The target is bacterial small ribosomal subunit protein uS17: MKTFIGTVKSAKMDKTVVVEVVTFRQHPLYLKRYKFTKRFLAHDPLGAKEGDKVQIKESRPISRRKHWQISQIIN

The starting binder is a nanobody: DVQLQESGGGSVQAGGSLTLSCTASGLGYSIDSIGWYRQAPGKERELIATIDLFGDKFYKDSVQGRFIITRDNTGDNTKSTVTLQMNRLKPEDTAVYYCNTRDLFTDEETWGQGTRVTVSS

Modelled complex:
């Protein structure tokens, strides 16, 4: 099971949050690091708020687009 | 604190293979992309491969097609193991190989102690 640490970007839906996960990549042409971001739709049984640092865990699909779940709020 | 441990260095004949490993550990998931660098005698340290948090890979042209970087995040939220499979080794691959990571939140770099690879003609 994959896990990531990210930031809650949106918490407007009932028990569902958008979590943004950031990494740095090496640009193949310029050889500079750049920021790369993915957003995940996660089930939120813990009540995380926008701006919270959270751990998300890959899970069985809770809905068609929701395959992630908050496992811990880290702050 | 992030801690790095490298292994797998050694001596091989040209055309041979070696597998290097780098185990990165720290509190939480502050560990971001992991890179392999090398420094040959009398030369500057050079970046040769990276793998990011999502598995995206970069290779320097001189190793493209010969080296394979992989990352394993299974089981333990505090550990990540990155492997560099080096195939069709050439004498010019002789160097001390270092793994490096950058903390996602502090932007601080951490380096391993290095592992020596010697490729004989």

The site lies mainly on the target's strands. The binder's CDR1 meets target I5, T23, F24 and R33, while CDR3 lies near target V22, R33 and K53. CDR2 covers target T23 and R25, the loop around P28, and a patch including F4, F36 and F40. Numbering is sequential along each chain, not by antibody convention.

All structures and binding effects here, however plausible, are computed predictions rather than measurements. Each trial modifies the parent, the best design so far, and its mutations are kept only if the variant ranks higher.

## Trial 1: R102W

Binder R102, in CDR3, sits close to another positive side chain, target R33. With tryptophan in its place, the design ranks higher and becomes the parent.

W102 lies against target F24 and R33, probably exchanging charge repulsion for a broad ring that suits both phenylalanine and arginine. Binder F58 leaves target Q26, P28 and L31, while binder L47 picks up the latter two and binder T50 hydrogen-bonds to the target Q26 backbone.

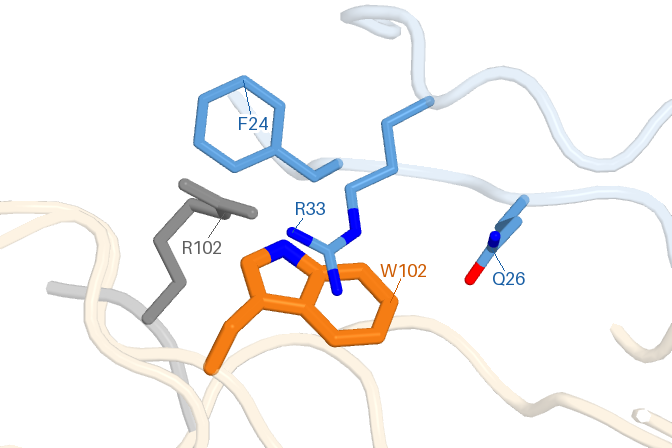
R102W, with the old side chain gray, the new one orange, and target F24, Q26 and R33 blue. Dashes in these pictures mark polar contacts in a single prediction; the text counts only contacts that most of the models share.

## Trial 2: S30N, S33D, L53I, W102R

Binder S30 grazes target T3, S33 hydrogen-bonds to the target F24 backbone, L53 contacts target F4 and T23, and W102 covers target F24 and R33. The variant ranks far lower and cannot be placed reliably on the target. Restored repulsion at binder position 102 may contribute, but the four effects cannot be separated.

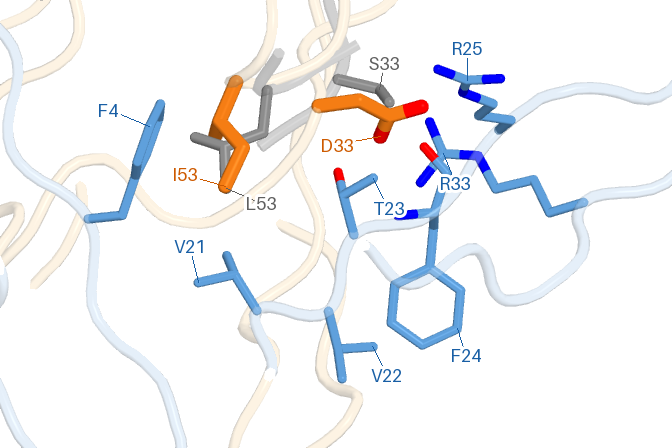
L53I and S33D beside target F4, T23, F24 and R33.

## Trial 3: F58Y

Binder F58, in CDR2, now rests on target R25 and H27. Adding a hydroxyl is predicted to be damaging. Y58 touches target P28 instead, and binder T50 loses its hydrogen bond. In this parent, the losses may outweigh new contacts from binder L104 to target V22 and K35.

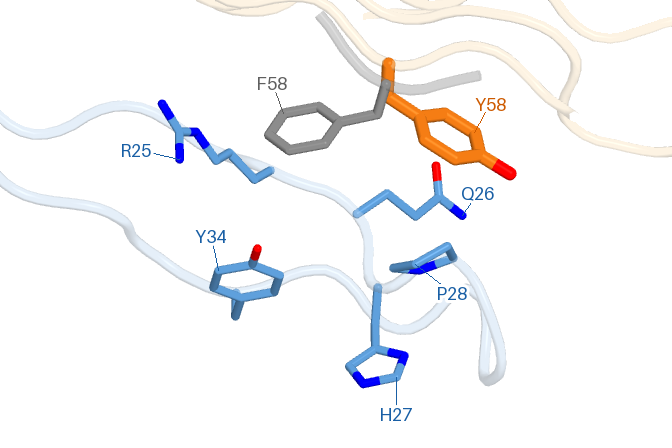
F58Y beside target R25, H27 and P28.

## Trial 4: L53I, F58Y

The same tyrosine is paired with a mutation of binder L53, which touches target F4 and T23 and hydrogen-bonds through its backbone to the latter. The pair is inferior by the score. I53 keeps the target T23 contact but loses F4 and the bond. Y58 again shifts to target P28 and could alone account for the decline.

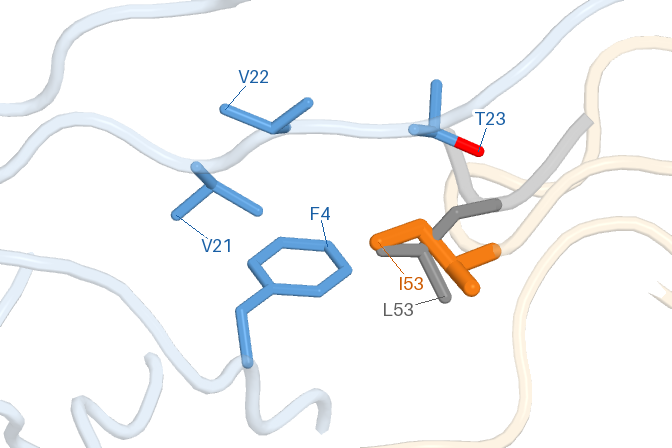
L53I beside target F4, V21, V22 and T23.

## Trial 5: D32Y, N100W

Binder D32 hydrogen-bonds to target T23 and the F24 backbone, whereas binder N100 only brushes target R33. This variant is predicted to bind far more weakly, and no dependable complex emerges. The two large rings may crowd a region fitted to short polar side chains.

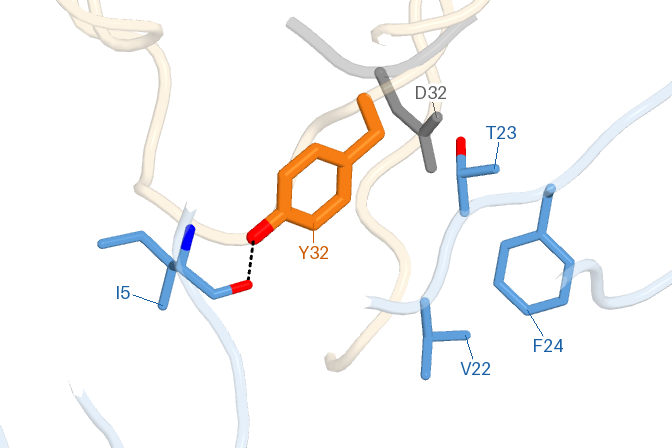
D32Y beside target I5, V22, T23 and F24.

## Trial 6: I34V, D52E, F58Y, W102R

Binder I34 has no stable target contact, D52 forms a salt bridge with target R25, F58 touches target R25 and H27, and W102 covers target F24 and R33. The combination ranks far lower, with its placement uncertain. Glutamate keeps the charge but may be too long for the bridge, and reversing trial 1 probably adds a cost.

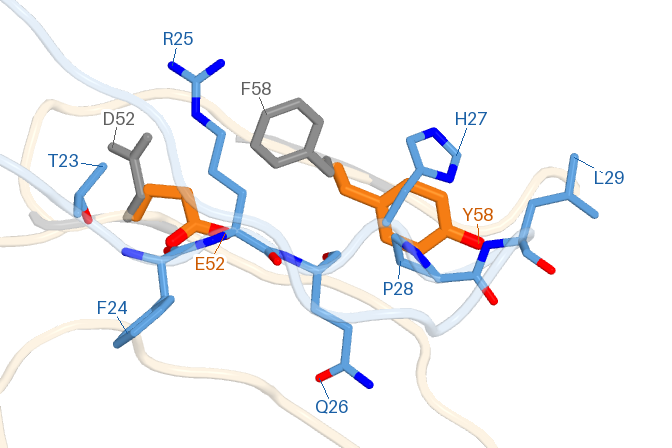
F58Y and D52E, overlaid on the earlier pose, near target T23, R25 and H27.

## Trial 7: D32N, S33L, D56N, F58Y

Binder D32 and S33 both hydrogen-bond to the target F24 backbone, D56 makes a salt bridge with target R25, and F58 touches target R25 and H27. The variant is predicted to bind more tightly, so all four mutations enter the parent.

N32 hydrogen-bonds to target T23 and the backbones of V22 and F24; unlike aspartate, its amide can donate as well as accept. L33 spreads over target F24, R25 and R33. N56 hydrogen-bonds to target R25, and Y58 meets target Q26 and P28. The added CDR1 contacts plausibly offset those lost by binder L47 and T50, though no single mutation can be credited.

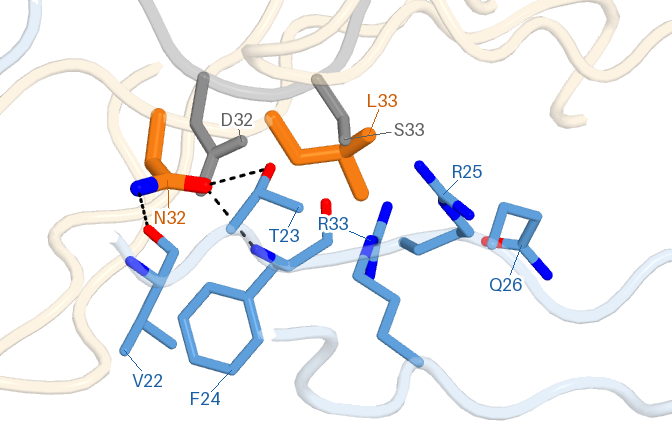
D32N and S33L beside target V22, T23, F24, R25 and R33.

## Trial 8: D52F, F54L, N56F, D103N

Binder D52 and N56 hold target R25, and binder D103 skims target F24. Binder F54 nestles among target F4, V21, T23, F36, K38 and F40. The result is far inferior by the score and yields no trustworthy geometry. Likely causes are the removal of target R25's polar partners and poorer filling of the aromatic patch.

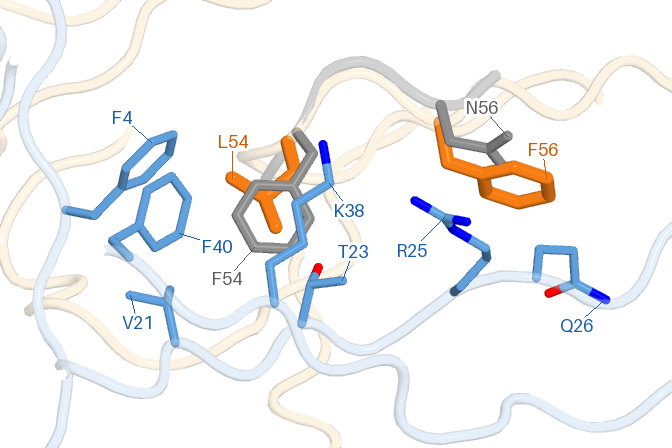
F54L and N56F, overlaid on the earlier pose, near target F4, R25 and F40.

## Trial 9: D52G, F54N, N56D, Y58S

These CDR2 mutations again alter the residues facing target R25 and the aromatic patch, along with binder Y58 on target Q26 and P28. They are predicted to be severely damaging. The binding mode is unresolved, but losing two rings and a salt bridge would be expected to strip away much of the loop's grip.

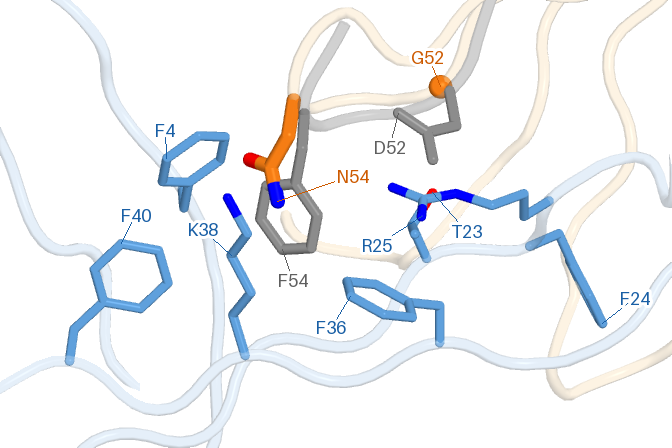
F54N and D52G, overlaid on the earlier pose, near target F4, R25, F36 and F40.

## Trial 10: S30F, N32D, L33D, W102F

Binder S30 makes no lasting contact, N32 bonds along target V22 to F24, and binder L33 and W102 share target F24 and R33. The variant ranks far lower, without a credible docked structure. Two adjacent carboxylates may be costly to bury beside target F24, despite the nearby arginines.

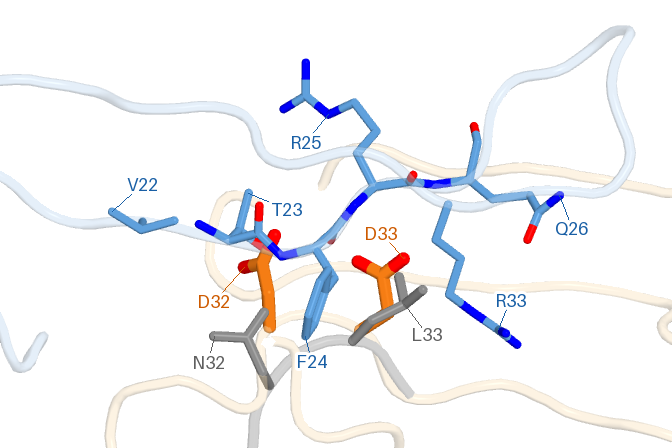
N32D and L33D, overlaid on the earlier pose, near target V22, F24 and R33.

## Trial 11: N56D, Y58K

Binder N56 hydrogen-bonds to target R25, and binder Y58 leans on target Q26 and P28. The variant is predicted to bind much more weakly, and its orientation is uncertain. Because earlier parents carry D56, suspicion falls on the lysine, which replaces a ring with a positive charge near target R25.

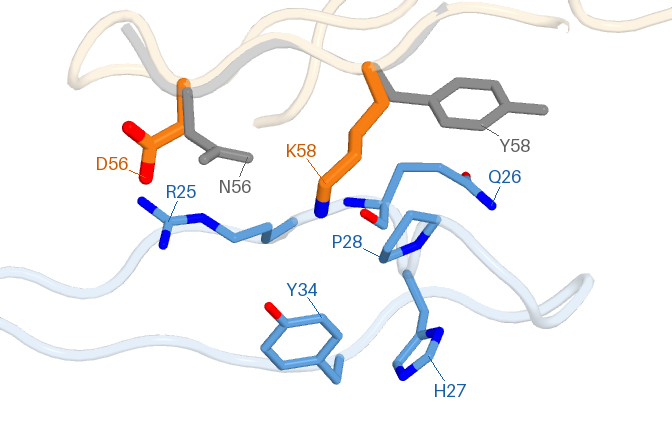
Y58K and N56D, overlaid on the earlier pose, near target R25, Q26 and P28.

## Trial 12: G28R, L33F, L104I, F105S

Binder G28 grazes target I5, L33 covers target F24, R25 and R33, L104 touches target V22, and F105 meets target K53. The design ranks lower.

Binder R28 still scarcely reaches target I5, F33 adds target Q26, and I104 retains target V22, but S105 disengages. That loss may matter more than the new hydrogen bonds from binder N32 and N100 to target T23 and R33, respectively.

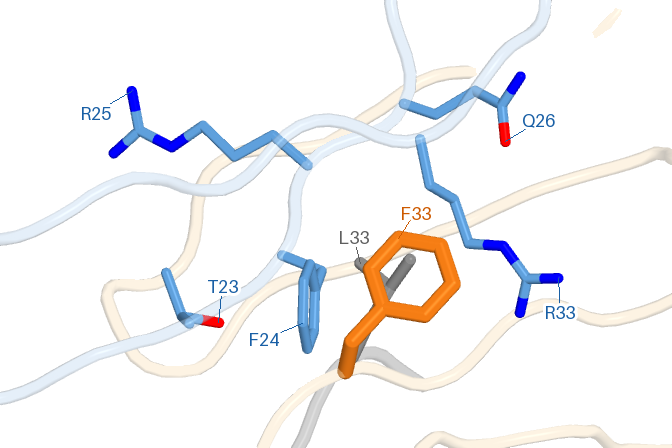
L33F beside target F24, R25, Q26 and R33.

## Trial 13: I31V, L104V

Binder I31 has no persistent target contact, while L104 rests on target V22. Shortening both is predicted to be tolerated, and the parent stays. V31 remains out of contact and V104 touches target V22 and F24, suggesting some latitude in aliphatic size here.

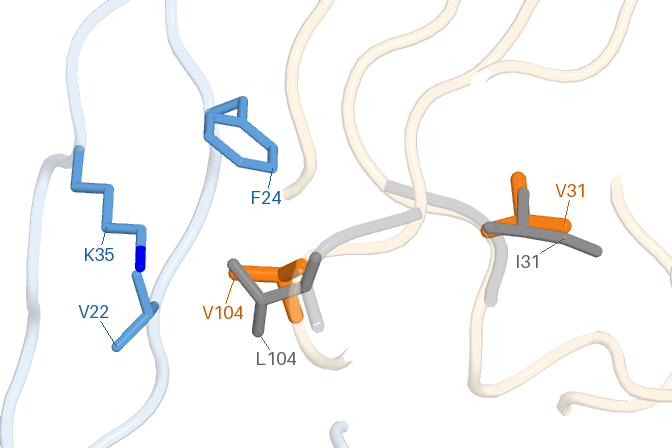
L104V and I31V, with target V22, F24 and K35.

## Trial 14: N32D, L53S, N56D, W102G

Binder N32 bonds along target V22 to F24, L53 touches target F4, N56 engages target R25, and W102 covers target F24 and R33. By the score, this variant is far inferior. It has no convincing placement, perhaps because serine and glycine remove nonpolar surface from two loops at once.

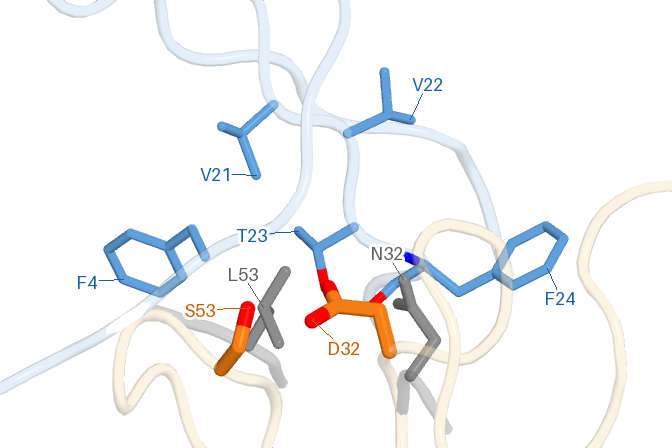
N32D and L53S, overlaid on the earlier pose, near target F4, V22, T23 and F24.

## Trial 15: D52I

Binder D52 lies against target T23 and pairs with the charge of target R25. This mutation alone ranks far lower and leaves no reliable model of the complex. The aspartate's importance is thus isolated, the likely reason being that isoleucine offers arginine neither charge nor hydrogen bonds.

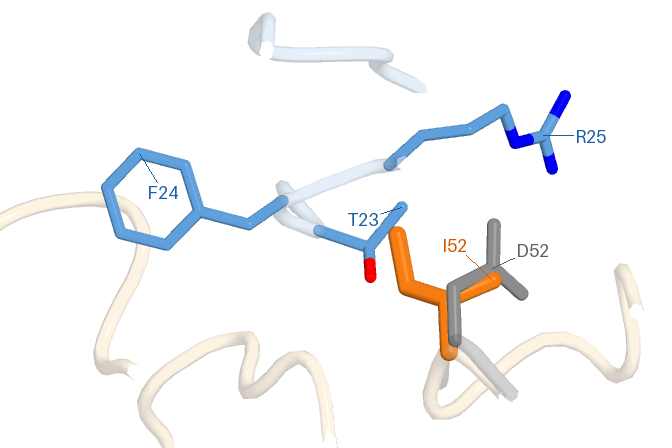
D52I, overlaid on the earlier pose, near target T23, F24 and R25.

## Trial 16: I31V, L53I

Binder I31 makes no steady contact, while L53 touches target F4 and forms a backbone hydrogen bond to target T23. The variant ranks about level and is not kept. V31 stays uninvolved. I53 contacts target F4 and T23 without that bond, possibly an even trade, and binder D52 sits less snugly against target R25.

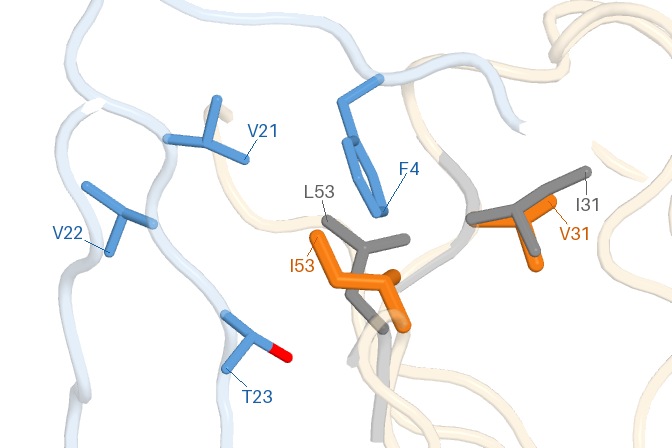
L53I and I31V, with target F4, V21, V22 and T23.

## Trial 17: Y29V, Y58E, W102H, F105W

Four binder aromatics change: Y29 on target I5, Y58 on target Q26 and P28, W102 on target F24 and R33, and F105 on target K53. Weaker binding is predicted.

V29 and W105 lose steady contact, E58 meets target H27 and P28, and H102 hydrogen-bonds to target R33 but leaves F24. Reduced nonpolar coverage probably outweighs the contacts regained by binder L47 and T50.

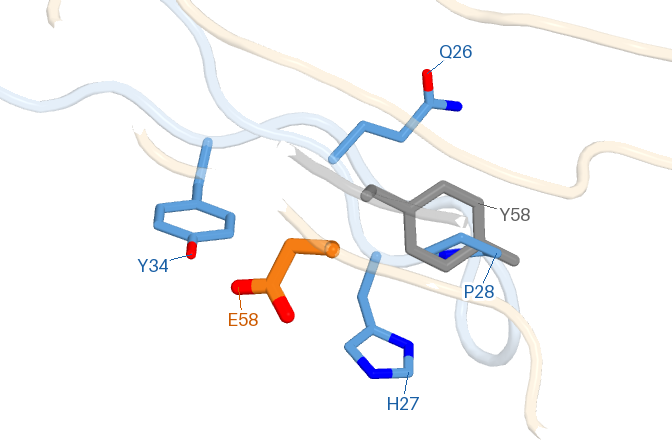
Y58E beside target Q26, H27 and P28.

## Trial 18: N56E, Y58L

Binder N56 hydrogen-bonds to target R25, and Y58 contacts target Q26 and P28. Their replacement is inferior by the score. E56 touches target R25 without forming a salt bridge, and L58 moves to target H27. Binder L47 and T50 regain contacts while N32 loses its hydrogen bonds, suggesting an unfavorable shift that reaches CDR1.

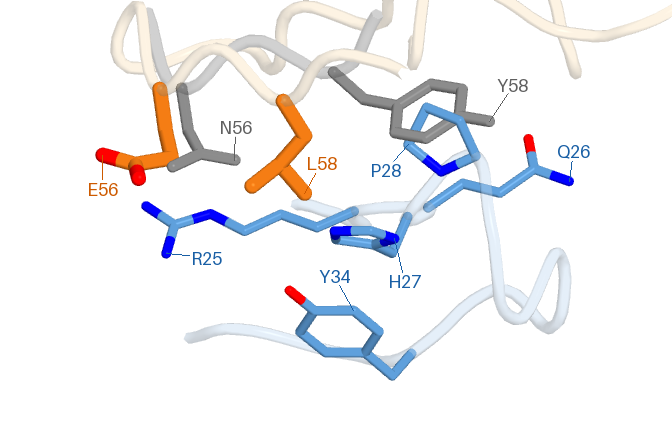
Y58L and N56E beside target R25, Q26, H27 and P28.

## Trial 19: G28A, L53I

Binder G28 hardly reaches target I5, while L53 contacts target F4 and hydrogen-bonds to target T23. The pair is predicted to be advantageous and is kept.

A28 rests on target I5, and I53 contacts target F4 and T23 with the backbone bond intact. Binder framework residue N77 gains a hydrogen bond to target T3, while binder D52 loses packing against target R25 but keeps the salt bridge. Since L53I brings no gain in trial 16, the alanine methyl may be responsible, although it is never tested alone.

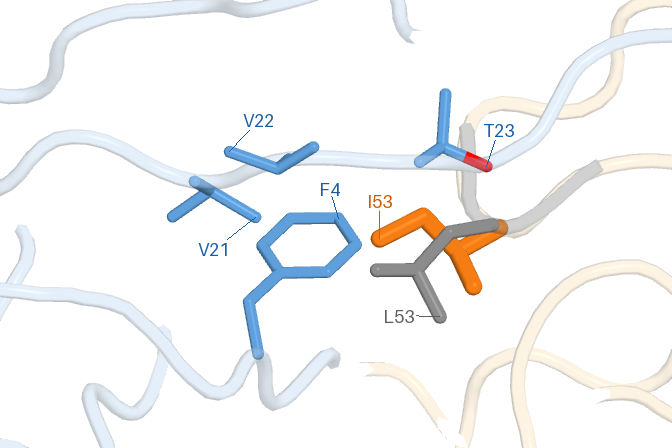
L53I beside target F4, V21, V22 and T23.

## The resulting design

The best design carries G28A, D32N, S33L, L53I, D56N, F58Y and R102W: DVQLQESGGGSVQAGGSLTLSCTASGLAYSINLIGWYRQAPGKERELIATIDIFGNKYYKDSVQGRFIITRDNTGDNTKSTVTLQMNRLKPEDTAVYYCNTWDLFTDEETWGQGTRVTVSS

It ranks far above the start, and its interface is predicted with moderate confidence.

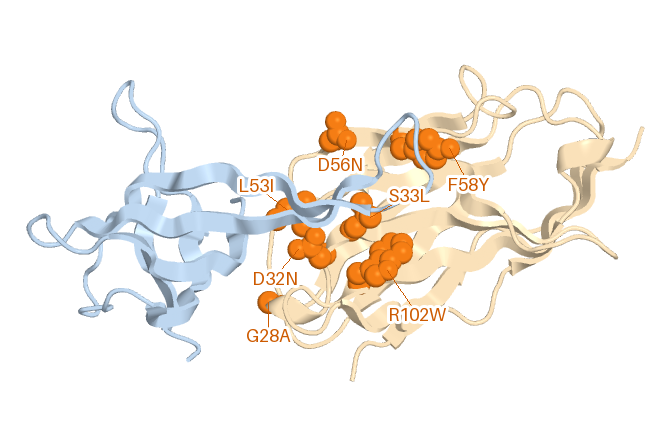
The final complex, with the target pale blue, the binder pale orange and the mutated side chains as orange spheres.

## What this target wants

The predictions most clearly favor aspartate at binder position 52, paired with target R25, and tryptophan at 102, covering target F24 and R33. Single mutations support both, so one target arginine appears to want a countercharge while the other accepts a ring.

Evidence from combined mutations favors binder F54 in the aromatic patch, an amide at 32 to bond along target V22 to F24, and leucine at 33. It also favors alanine at 28 against target I5, a branched aliphatic residue at 53 against target F4, and keeping binder F105 on target K53. Binder position 56 suits a short polar partner for target R25, position 58 suits a ring whose best identity may depend on its neighbors, and 104 tolerates a smaller aliphatic residue.

The predictions argue against replacing binder D52 or returning arginine to 102. Less directly, they warn against bulky rings at 32 and 100, aspartate at 33, lysine at 58, and shrinking the nonpolar side chains at 53, 54 and 102.